The target is a carboxypeptidase regulatory-like domain-containing protein from Gimesia panareensis.

Target sequence: MITMKKYYLLLILTCFTLLISSCSDSGPTRVPVKGRIVMGDDKPIFPGAIAFEPVAGSSFRASSLLYKEGDFDLRTYPHGQGVVPGKYKVVLSLGMGSPPELAKYSNTETTTLEVVVPDTGIESLELKLDEIMKTSQSPARFSRRRR

Starting minibinder sequence: DVREELEEIVDMIFEVLHSRLPPRVRKRRYRQILRRLKRIYERYVGDNEEVAEEVEELEEFVEEVMEKGGPGEFKRAARVLISILVMIYEAVQ

Folding the sequences together gives this model.
């Protein structure tokens, strides 16, 4: 009795873990990418939404709503959580009343944010919008010199 | 789950923003998004009259902005839609 039941339980658990590991096989391979987006003195960017628009290695957008701490957990719809490894431009769609100097991040042609997503994923990606946003100077010019 | 439903809408918004759709098709897609947001609101937030009034005001604003129909208007509409999403999410919390 006990030996046969335990064998079935182990077999079921093994099959279940294998199924969980491959539950995304109907779509592209994805890796977790979680993080925060902040400005200045660690001020969260909120409200808004974030997208990773593919540049190379991927043809799939990933996106997330921004939550109260500026935090996000990217997903690739309709396949689910995660991001296909590759190079991305990061764009934002911020709520009404966002500062005008953030407008450059709303467009793939003007954003200076780029991320390379490795095959291992990113557990705590910290995206910092430039501290020079507190000045009246042209932030894009200075941001480009900060390489 | 309200979070999953809202996250799907975020993807829909970025698809419209970054696709090369004709303005007529963009308007149709935004109206589909608004209808879906209204159903989500009614399902999860429908007994909060203060939020309901504000969401309805912003929905009317989105329609007005889309009637003008320029490229900048569609970006403004997306920003308003994101504000509605956040209000719904916060109201459920």
């Amino acid at each position: 009795m006990i030996t046969m039941k335990k064998y079935y339980l182990l077999l079921i658990l093994t099959c279940f873990t294998l199924l969980i590991s491959s539950c995304s096989d109907s779509g592209p391979t994805r890796v977790p990418v979680k993080g925060r987006i902040v400005m200045g003195d660690d001020k969260p960017i909120f409200p808004g939404a974030i997208a990773f628009e593919p540049v190379a290695g991927s043809s799939f957008r990933a996106s997330s709503l921004l939550y109260k701490e500026g935090d996000f957990d990217l997903r690739t719809y309709p396949h689910g959580q995660g991001v296909v490894p590759g190079k991305y431009k990061v764009v934002l769609s911020l709520g009404m009343g966002s500062p005008p100097e953030l407008a450059k991040y709303s467009n793939t042609e003007t954003t200076t944010l780029e991320v390379v997503v490795p095959d291992t994923g990113i557990e705590s990606l910290e995206l910092k919008l430039d501290e020079i946003m507190k000045t009246s100077q042209s932030p894009a010019r200075f941001s480009r010199r900060r390489r | 789950d309200v979070r999953e439903e809202l996250e799907e809408i975020v993807d829909m918004i970025f698809e419209v923003l970054h696709s090369r759709l004709p303005p007529r098709v963009r308007k149709r897609r935004y109206r589909q998004i608004l209808r879906r947001l209204k159903r989500i609101y009614e399902r999860y937030v429908g007994d909060n009259e203060e939020v309901a009034e504000e969401v309805e005001e912003l929905e009317e604003f989105v329609e007005e902005v889309m009637e003008k129909g320029g490229p900048g208007e569609f970006k403004r509409a997306a920003r308003v839609l994101i504000s509605i999403l956040v209000m719904i999410y916060e109201a459920v919390q």

Every statement about binding was inferred from predicted structures, and nothing was measured.

The first variant, R3G, E7I and R79S, left computed binding about level with the starting design, which remained the parent. The binder lost its hydrogen bonds to target Tyr67 and the Leu65 backbone. Its Ser79, however, exchanged a bond to target Ser98 for bonds to the backbone from Leu94 to Met96, which may have compensated.

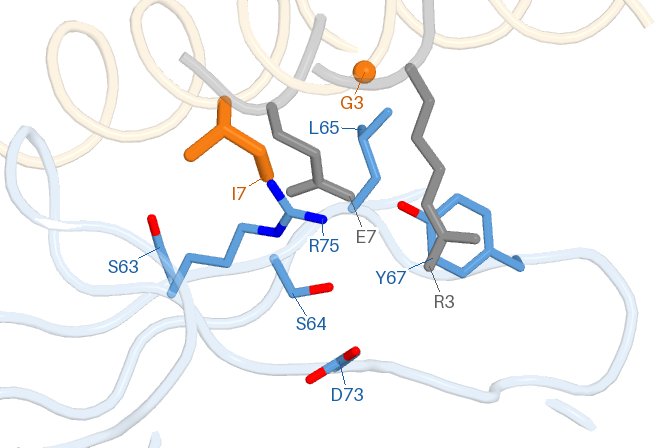
E7I and R3G near target Leu65, Tyr67 and Arg75, with old side chains gray, new ones orange and target residues blue. Here and below, any dashes link polar atoms that lie close in one sampled model; a bond that most other predictions lack is treated as absent in the text.

With F14N, L58F and Y89R, computed binding fell sharply, and no reliable bound arrangement emerged. In the parent, Phe14 on the binder's first helix lay across target strands, contacting Ala49, Ile50, Ala51, Ser63, Val91, Leu92 and Ser93, plus nearby Arg61. A small polar asparagine probably suited this largely nonpolar patch poorly, though replacing binder Tyr89, which had rested on target Tyr67, could also have mattered.

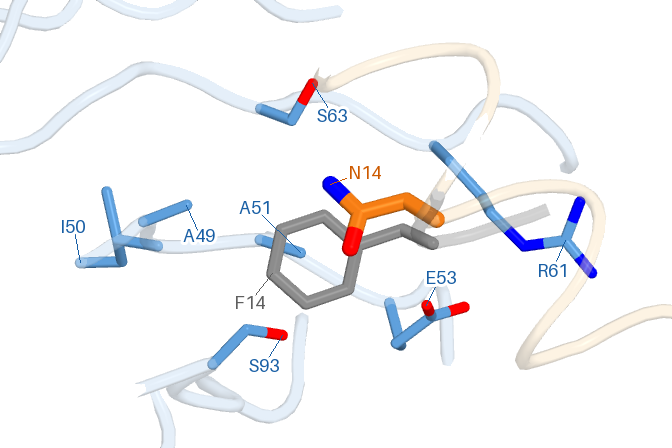
F14N beside target Ala49, Ile50 and Ala51.

Combining R3W, E7W and E8L weakened the modelled interaction. Binder Trp7 hydrogen-bonded to target Ser63 and settled against Arg75, Thr76 and Tyr77. Binder Trp3 found no lasting partner, however, and Leu8 could not reproduce glutamate's hydrogen bond to target Tyr77.

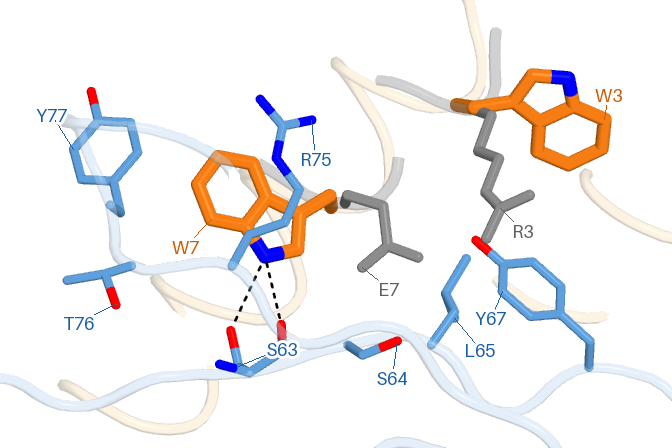
E7W and R3W near target Ser63, Tyr67 and Tyr77.

D11S, F14M and A78N made little difference to computed binding. The binder gave up the salt bridge from Asp11 to target Arg61, while Met14 still covered target Ala49, Ile50, Ala51 and Ser93. A flexible, unbranched side chain apparently could replace much of the ring's packing.

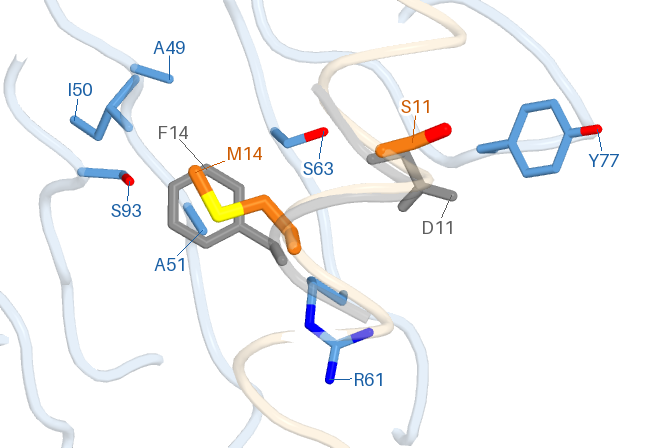
F14M and D11S near target Ala49, Ala51 and Arg61.

The modelled interaction became much weaker with E7M, F14I and K75S. Binder Ile14 reached only target Ala51 and Arg61, suggesting that a short, branched side chain left the patch poorly covered. The binder also lost its hydrogen bonds to target Tyr67 and its Asp11 bridge to target Arg61.

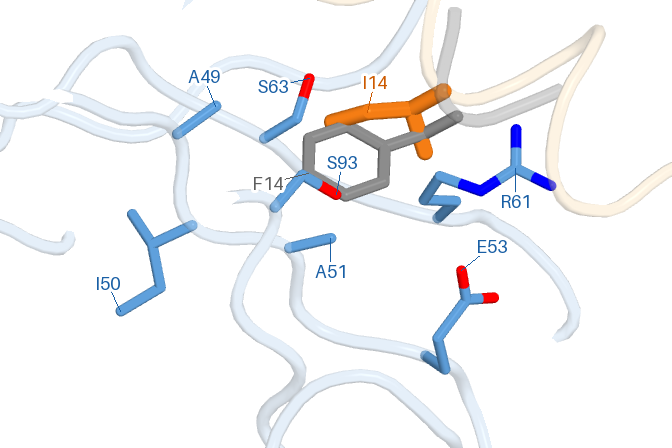
F14I beside target Ala49, Ala51 and Arg61.

R76K, A78Q and R79Q, all on the binder's fourth helix, raised computed binding, and this variant became the parent. Where alanine had only grazed target Ser93, Gln78 hydrogen-bonded to it and to the Leu94 backbone. Binder Gln79 lay against target Gly95 and Met96, Ile82 gained packing nearby, and Lys76 stayed clear of the target. Glutamine's reach and neutral amide plausibly suited this exposed backbone, though no edit was tested alone.

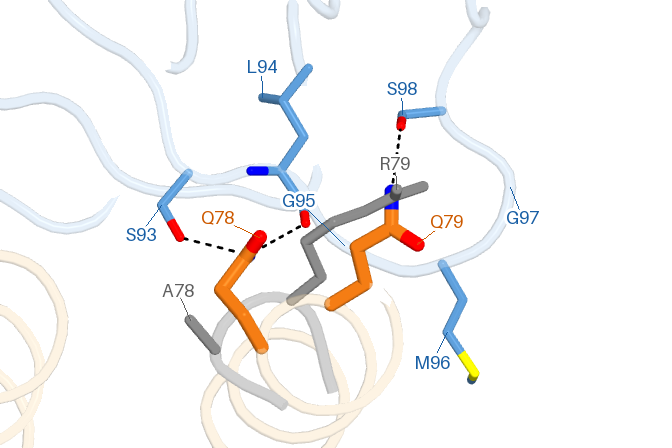
R79Q and A78Q along target Ser93 to Ser98.

Computed binding held roughly steady after L17N, V86F and E90Y. Binder Phe86 extended valine's contacts with target Phe46 and Pro47 to Gly48 and Leu65. Binder Tyr90 also met Phe46, but at the cost of a salt bridge to target Lys68, so added packing may have merely offset lost charge pairing.

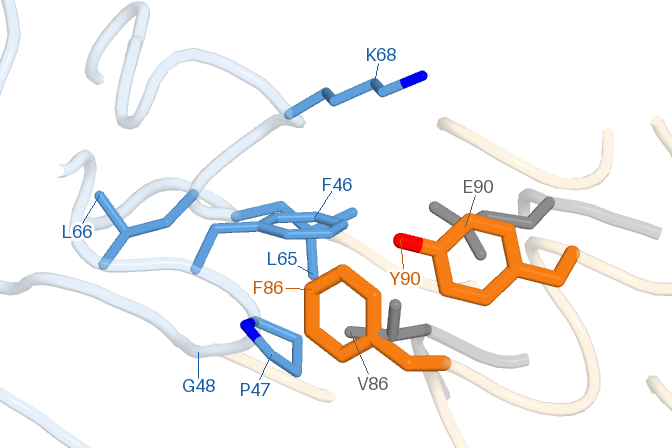
V86F and E90Y near target Phe46, Pro47 and Lys68.

E7W, L17T and H18L strengthened the modelled interaction and were carried forward into a new parent. Binder Trp7 gave up glutamate's bonds to target Leu65 and Tyr67, instead bonding to Ser63 and lying along the loop from Arg75 to Pro78. Binder Leu18 kept histidine's packing on target Val91 without its bond to Glu53, and Thr17 remained marginal. The broad indole plausibly suited the loop, but E7W had also appeared in a variant predicted to be weaker, so its value may have depended on the accompanying edits.

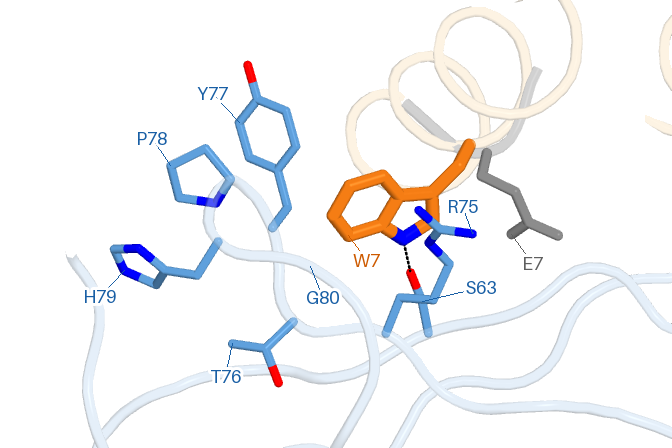
E7W beside target Ser63 and the Arg75 to Gly80 loop.

D11A, E15D and V80I produced no clear shift in computed binding. Each new residue kept its predecessor's partner: binder Ala11 touched target Tyr77, Asp15 paired with target Arg61, and Ile80 met target Met96.

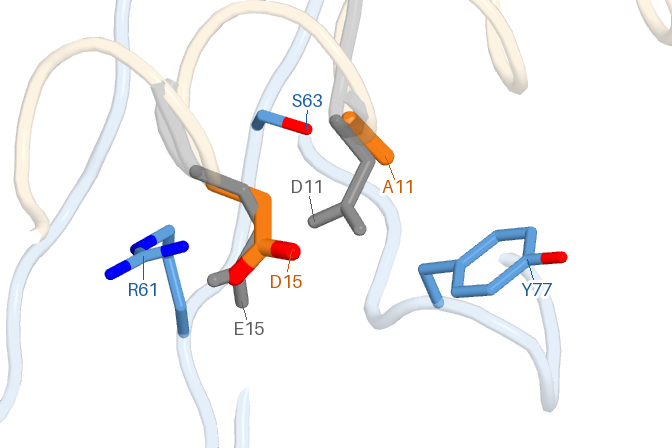
D11A and E15D near target Arg61, Ser63 and Tyr77.

Computed binding went down with V10A, F14I and V80E. Binder Ala10 no longer reached target Ala49, and Ile14 touched only Ala49 and Ala51, thinning the nonpolar packing. Binder Glu80 also placed a charge against the hydrophobic target Met96.

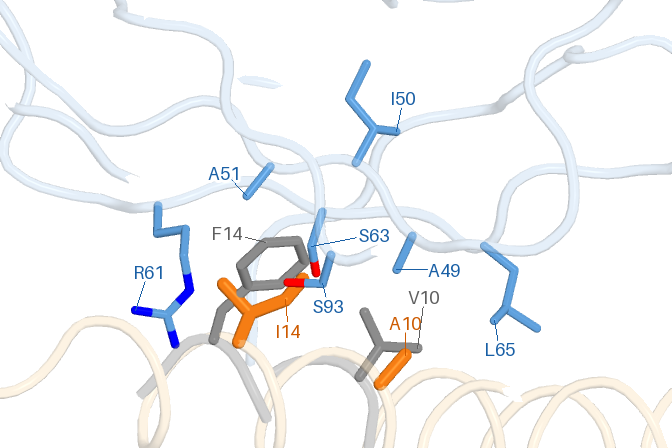
F14I and V10A near target Ala49, Ala51 and Leu65.

F14L, R20Y and L85M likewise gave a weaker modelled interaction. Binder Leu14 retained only target Ala51 and Arg61, so hydrophobicity alone seemed insufficient there. Tyr20, in a binder loop, forfeited arginine's salt bridge to target Glu109, while Met85 preserved the packing on target Leu65.

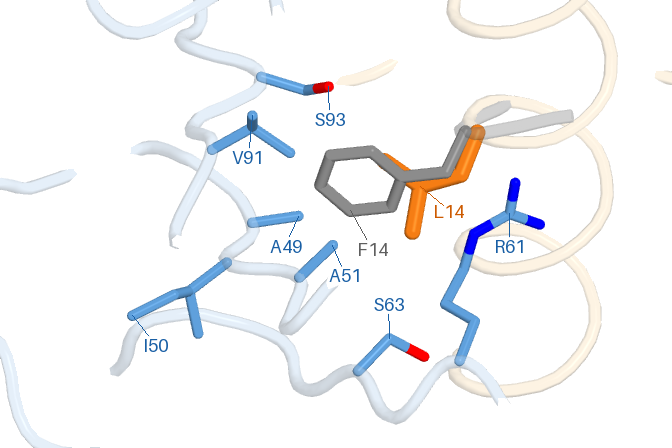
F14L beside target Ala51, Arg61 and Val91.

After K75E, Q78A and V80I, computed binding was essentially unchanged. Binder Ala78 lost glutamine's contacts with target Ser93 and Leu94, although binder Phe61 newly touched target Met96. Gln78 therefore appeared dispensable in this setting, despite its backbone hydrogen bond.

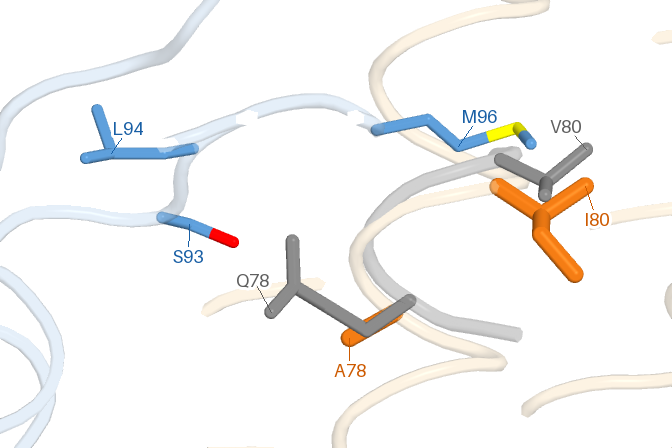
Q78A and V80I near target Ser93, Leu94 and Met96.

A large drop in computed binding followed F14W, Q79N and E90D. Binder Trp14 kept nearly all of phenylalanine's partners, so its own contacts did not explain the drop. Its bulk may have displaced the helix, since binder Trp7, Val10 and Leu18 all lost contacts. The shorter Asn79 also let go of target Met96 and Ser98, and Asp90 scarcely reached target Lys68.

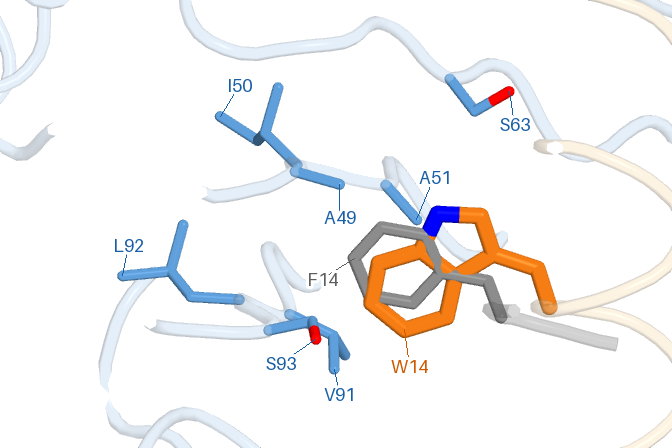
F14W beside target Ala49, Ala51 and Val91.

D11E, F14I and I82E left the modelled interaction far weaker. Binder Glu11 formed a salt bridge with target Arg61, but Ile14 touched only that arginine. Binder Glu82 traded much of isoleucine's packing, on target Gly48, Leu94 and Gly95, for hydrogen bonds to Ser93 and the Gly95 backbone. The new polar contacts apparently could not repay the lost nonpolar cover.

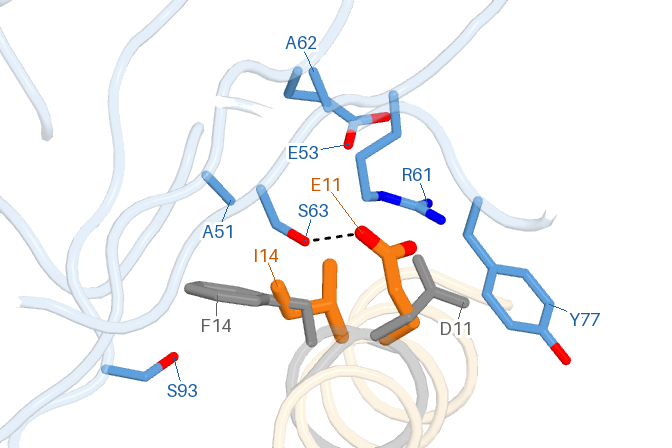
F14I and D11E near target Arg61, Ser63 and Tyr77.

L18V, R20I and I82V lowered computed binding. Binder Val82 kept isoleucine's partners, whereas Val18 moved from target Val91 to the polar Glu53 and Thr108. Replacing binder Arg20 again removed the bridge to target Glu109, making positions 18 and 20 the likelier causes.

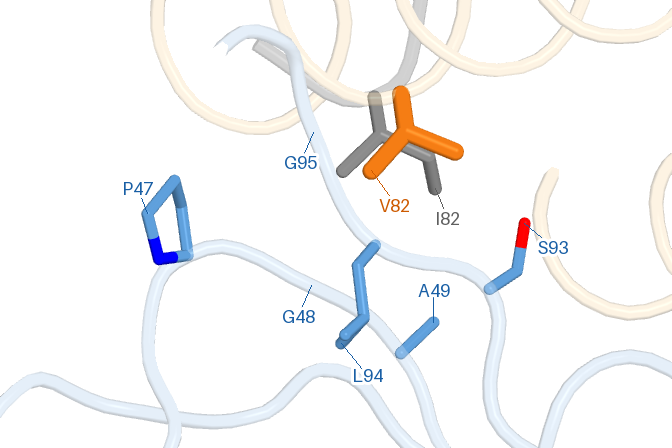
I82V beside target Gly48 and Ser93 to Gly95.

The modelled interaction also weakened with E4R, I13H and F14H. Binder Arg4 turned a salt bridge with target Arg75 into a close encounter of like charges. The smaller, more polar ring of binder His14 hydrogen-bonded to target Ser93 but missed Val91 and Leu92, while His13 stayed peripheral.

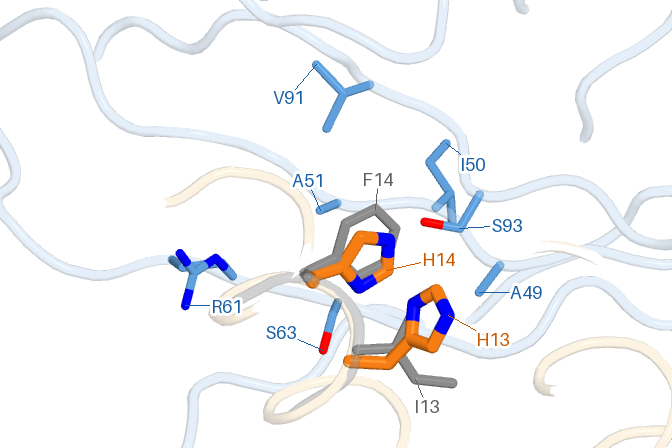
F14H and I13H near target Ala51, Val91 and Ser93.

E8K, Q79M and I82V left computed binding close to that of the parent. Binder Lys8 still leaned on target Tyr77 despite the charge reversal, and Val82 again preserved isoleucine's contacts. Binder Met79 kept the packing on target Gly95 and Met96 without bonding to Ser98, suggesting that this bond was optional.

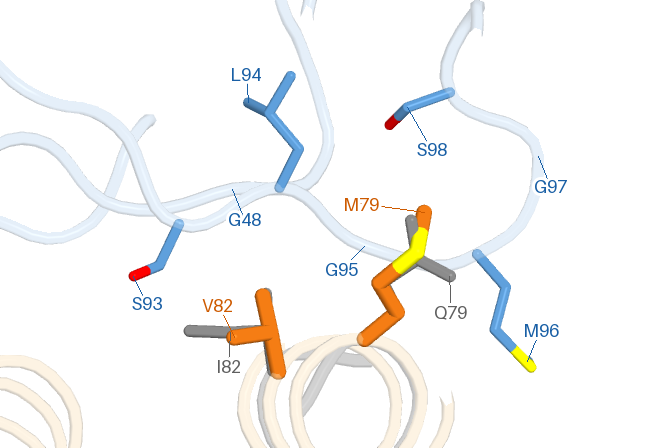
I82V and Q79M near target Gly48, Gly95 and Met96.

With I13N, L58Y and Q79Y, computed binding declined. Neither tyrosine maintained the binder's contact with target Met96: Tyr58 had no persistent partner, and Tyr79 lay on target Leu94 and Gly95 instead. Uncovering the methionine may have contributed, as binder Asn13 remained at the margin.

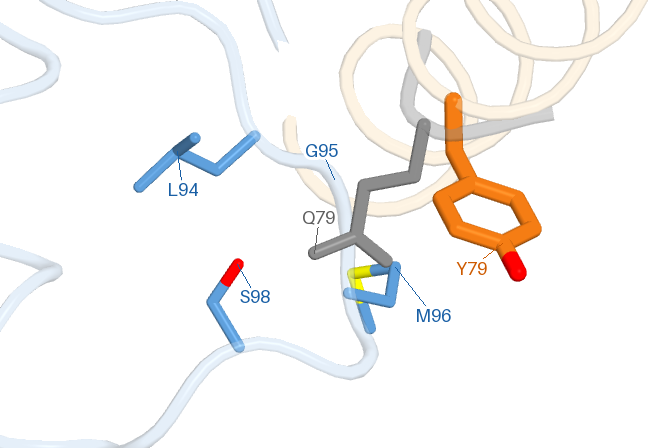
Q79Y beside target Leu94, Gly95 and Met96.

The best design overall carried E7W, L17T, H18L, R76K, A78Q and R79Q. It had a confidently predicted interface and stronger computed binding than the starting design.

Final sequence: DVREELWEIVDMIFEVTLSRLPPRVRKRRYRQILRRLKRIYERYVGDNEEVAEEVEELEEFVEEVMEKGGPGEFKKAQQVLISILVMIYEAVQ

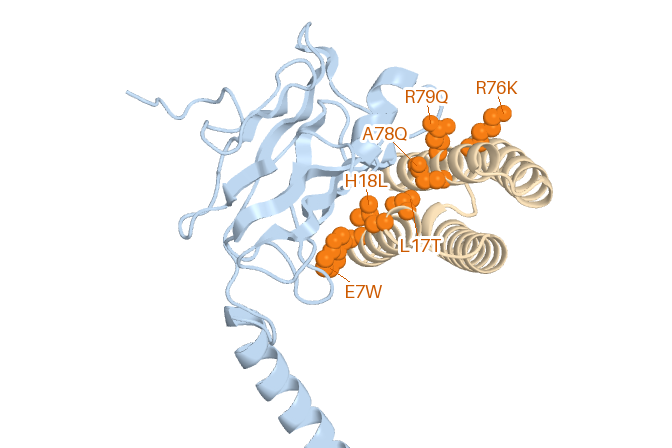
The final complex, with the target pale blue, the binder pale orange and side chains that differ from the start as orange spheres.

Against this target, the predictions favored broad nonpolar cover of the strands around Ala49, Ala51 and Val91, centered on binder Phe14 and flanked by Val10 and Leu18. Methionine was the only replacement at position 14 found in a variant that held its computed binding. Variants with isoleucine, leucine, histidine, asparagine or tryptophan there all lost ground, though each carried other edits. Binder Trp7 could cover the target loop from Arg75 to Pro78, but did not guarantee a gain.

On the fourth helix, the predictions favored isoleucine or valine at binder position 82 against target Gly48 and Ser93 to Gly95, and glutamine or methionine at 79 against Gly95 and Met96. Nonpolar binder residues at 58 and 80 also met that methionine, while Leu85, Val86 and Tyr89 covered target Phe46, Pro47, Leu65 and Tyr67. At the rim, the models favored keeping binder Glu4 opposite target Arg75, an acid at 15 opposite Arg61, and Arg20 opposite Glu109, while binder positions 8, 11 and 78 were more forgiving. They argued against acids at the packed positions 80 and 82, like charges facing each other, and giving up central packing for extra hydrogen bonds.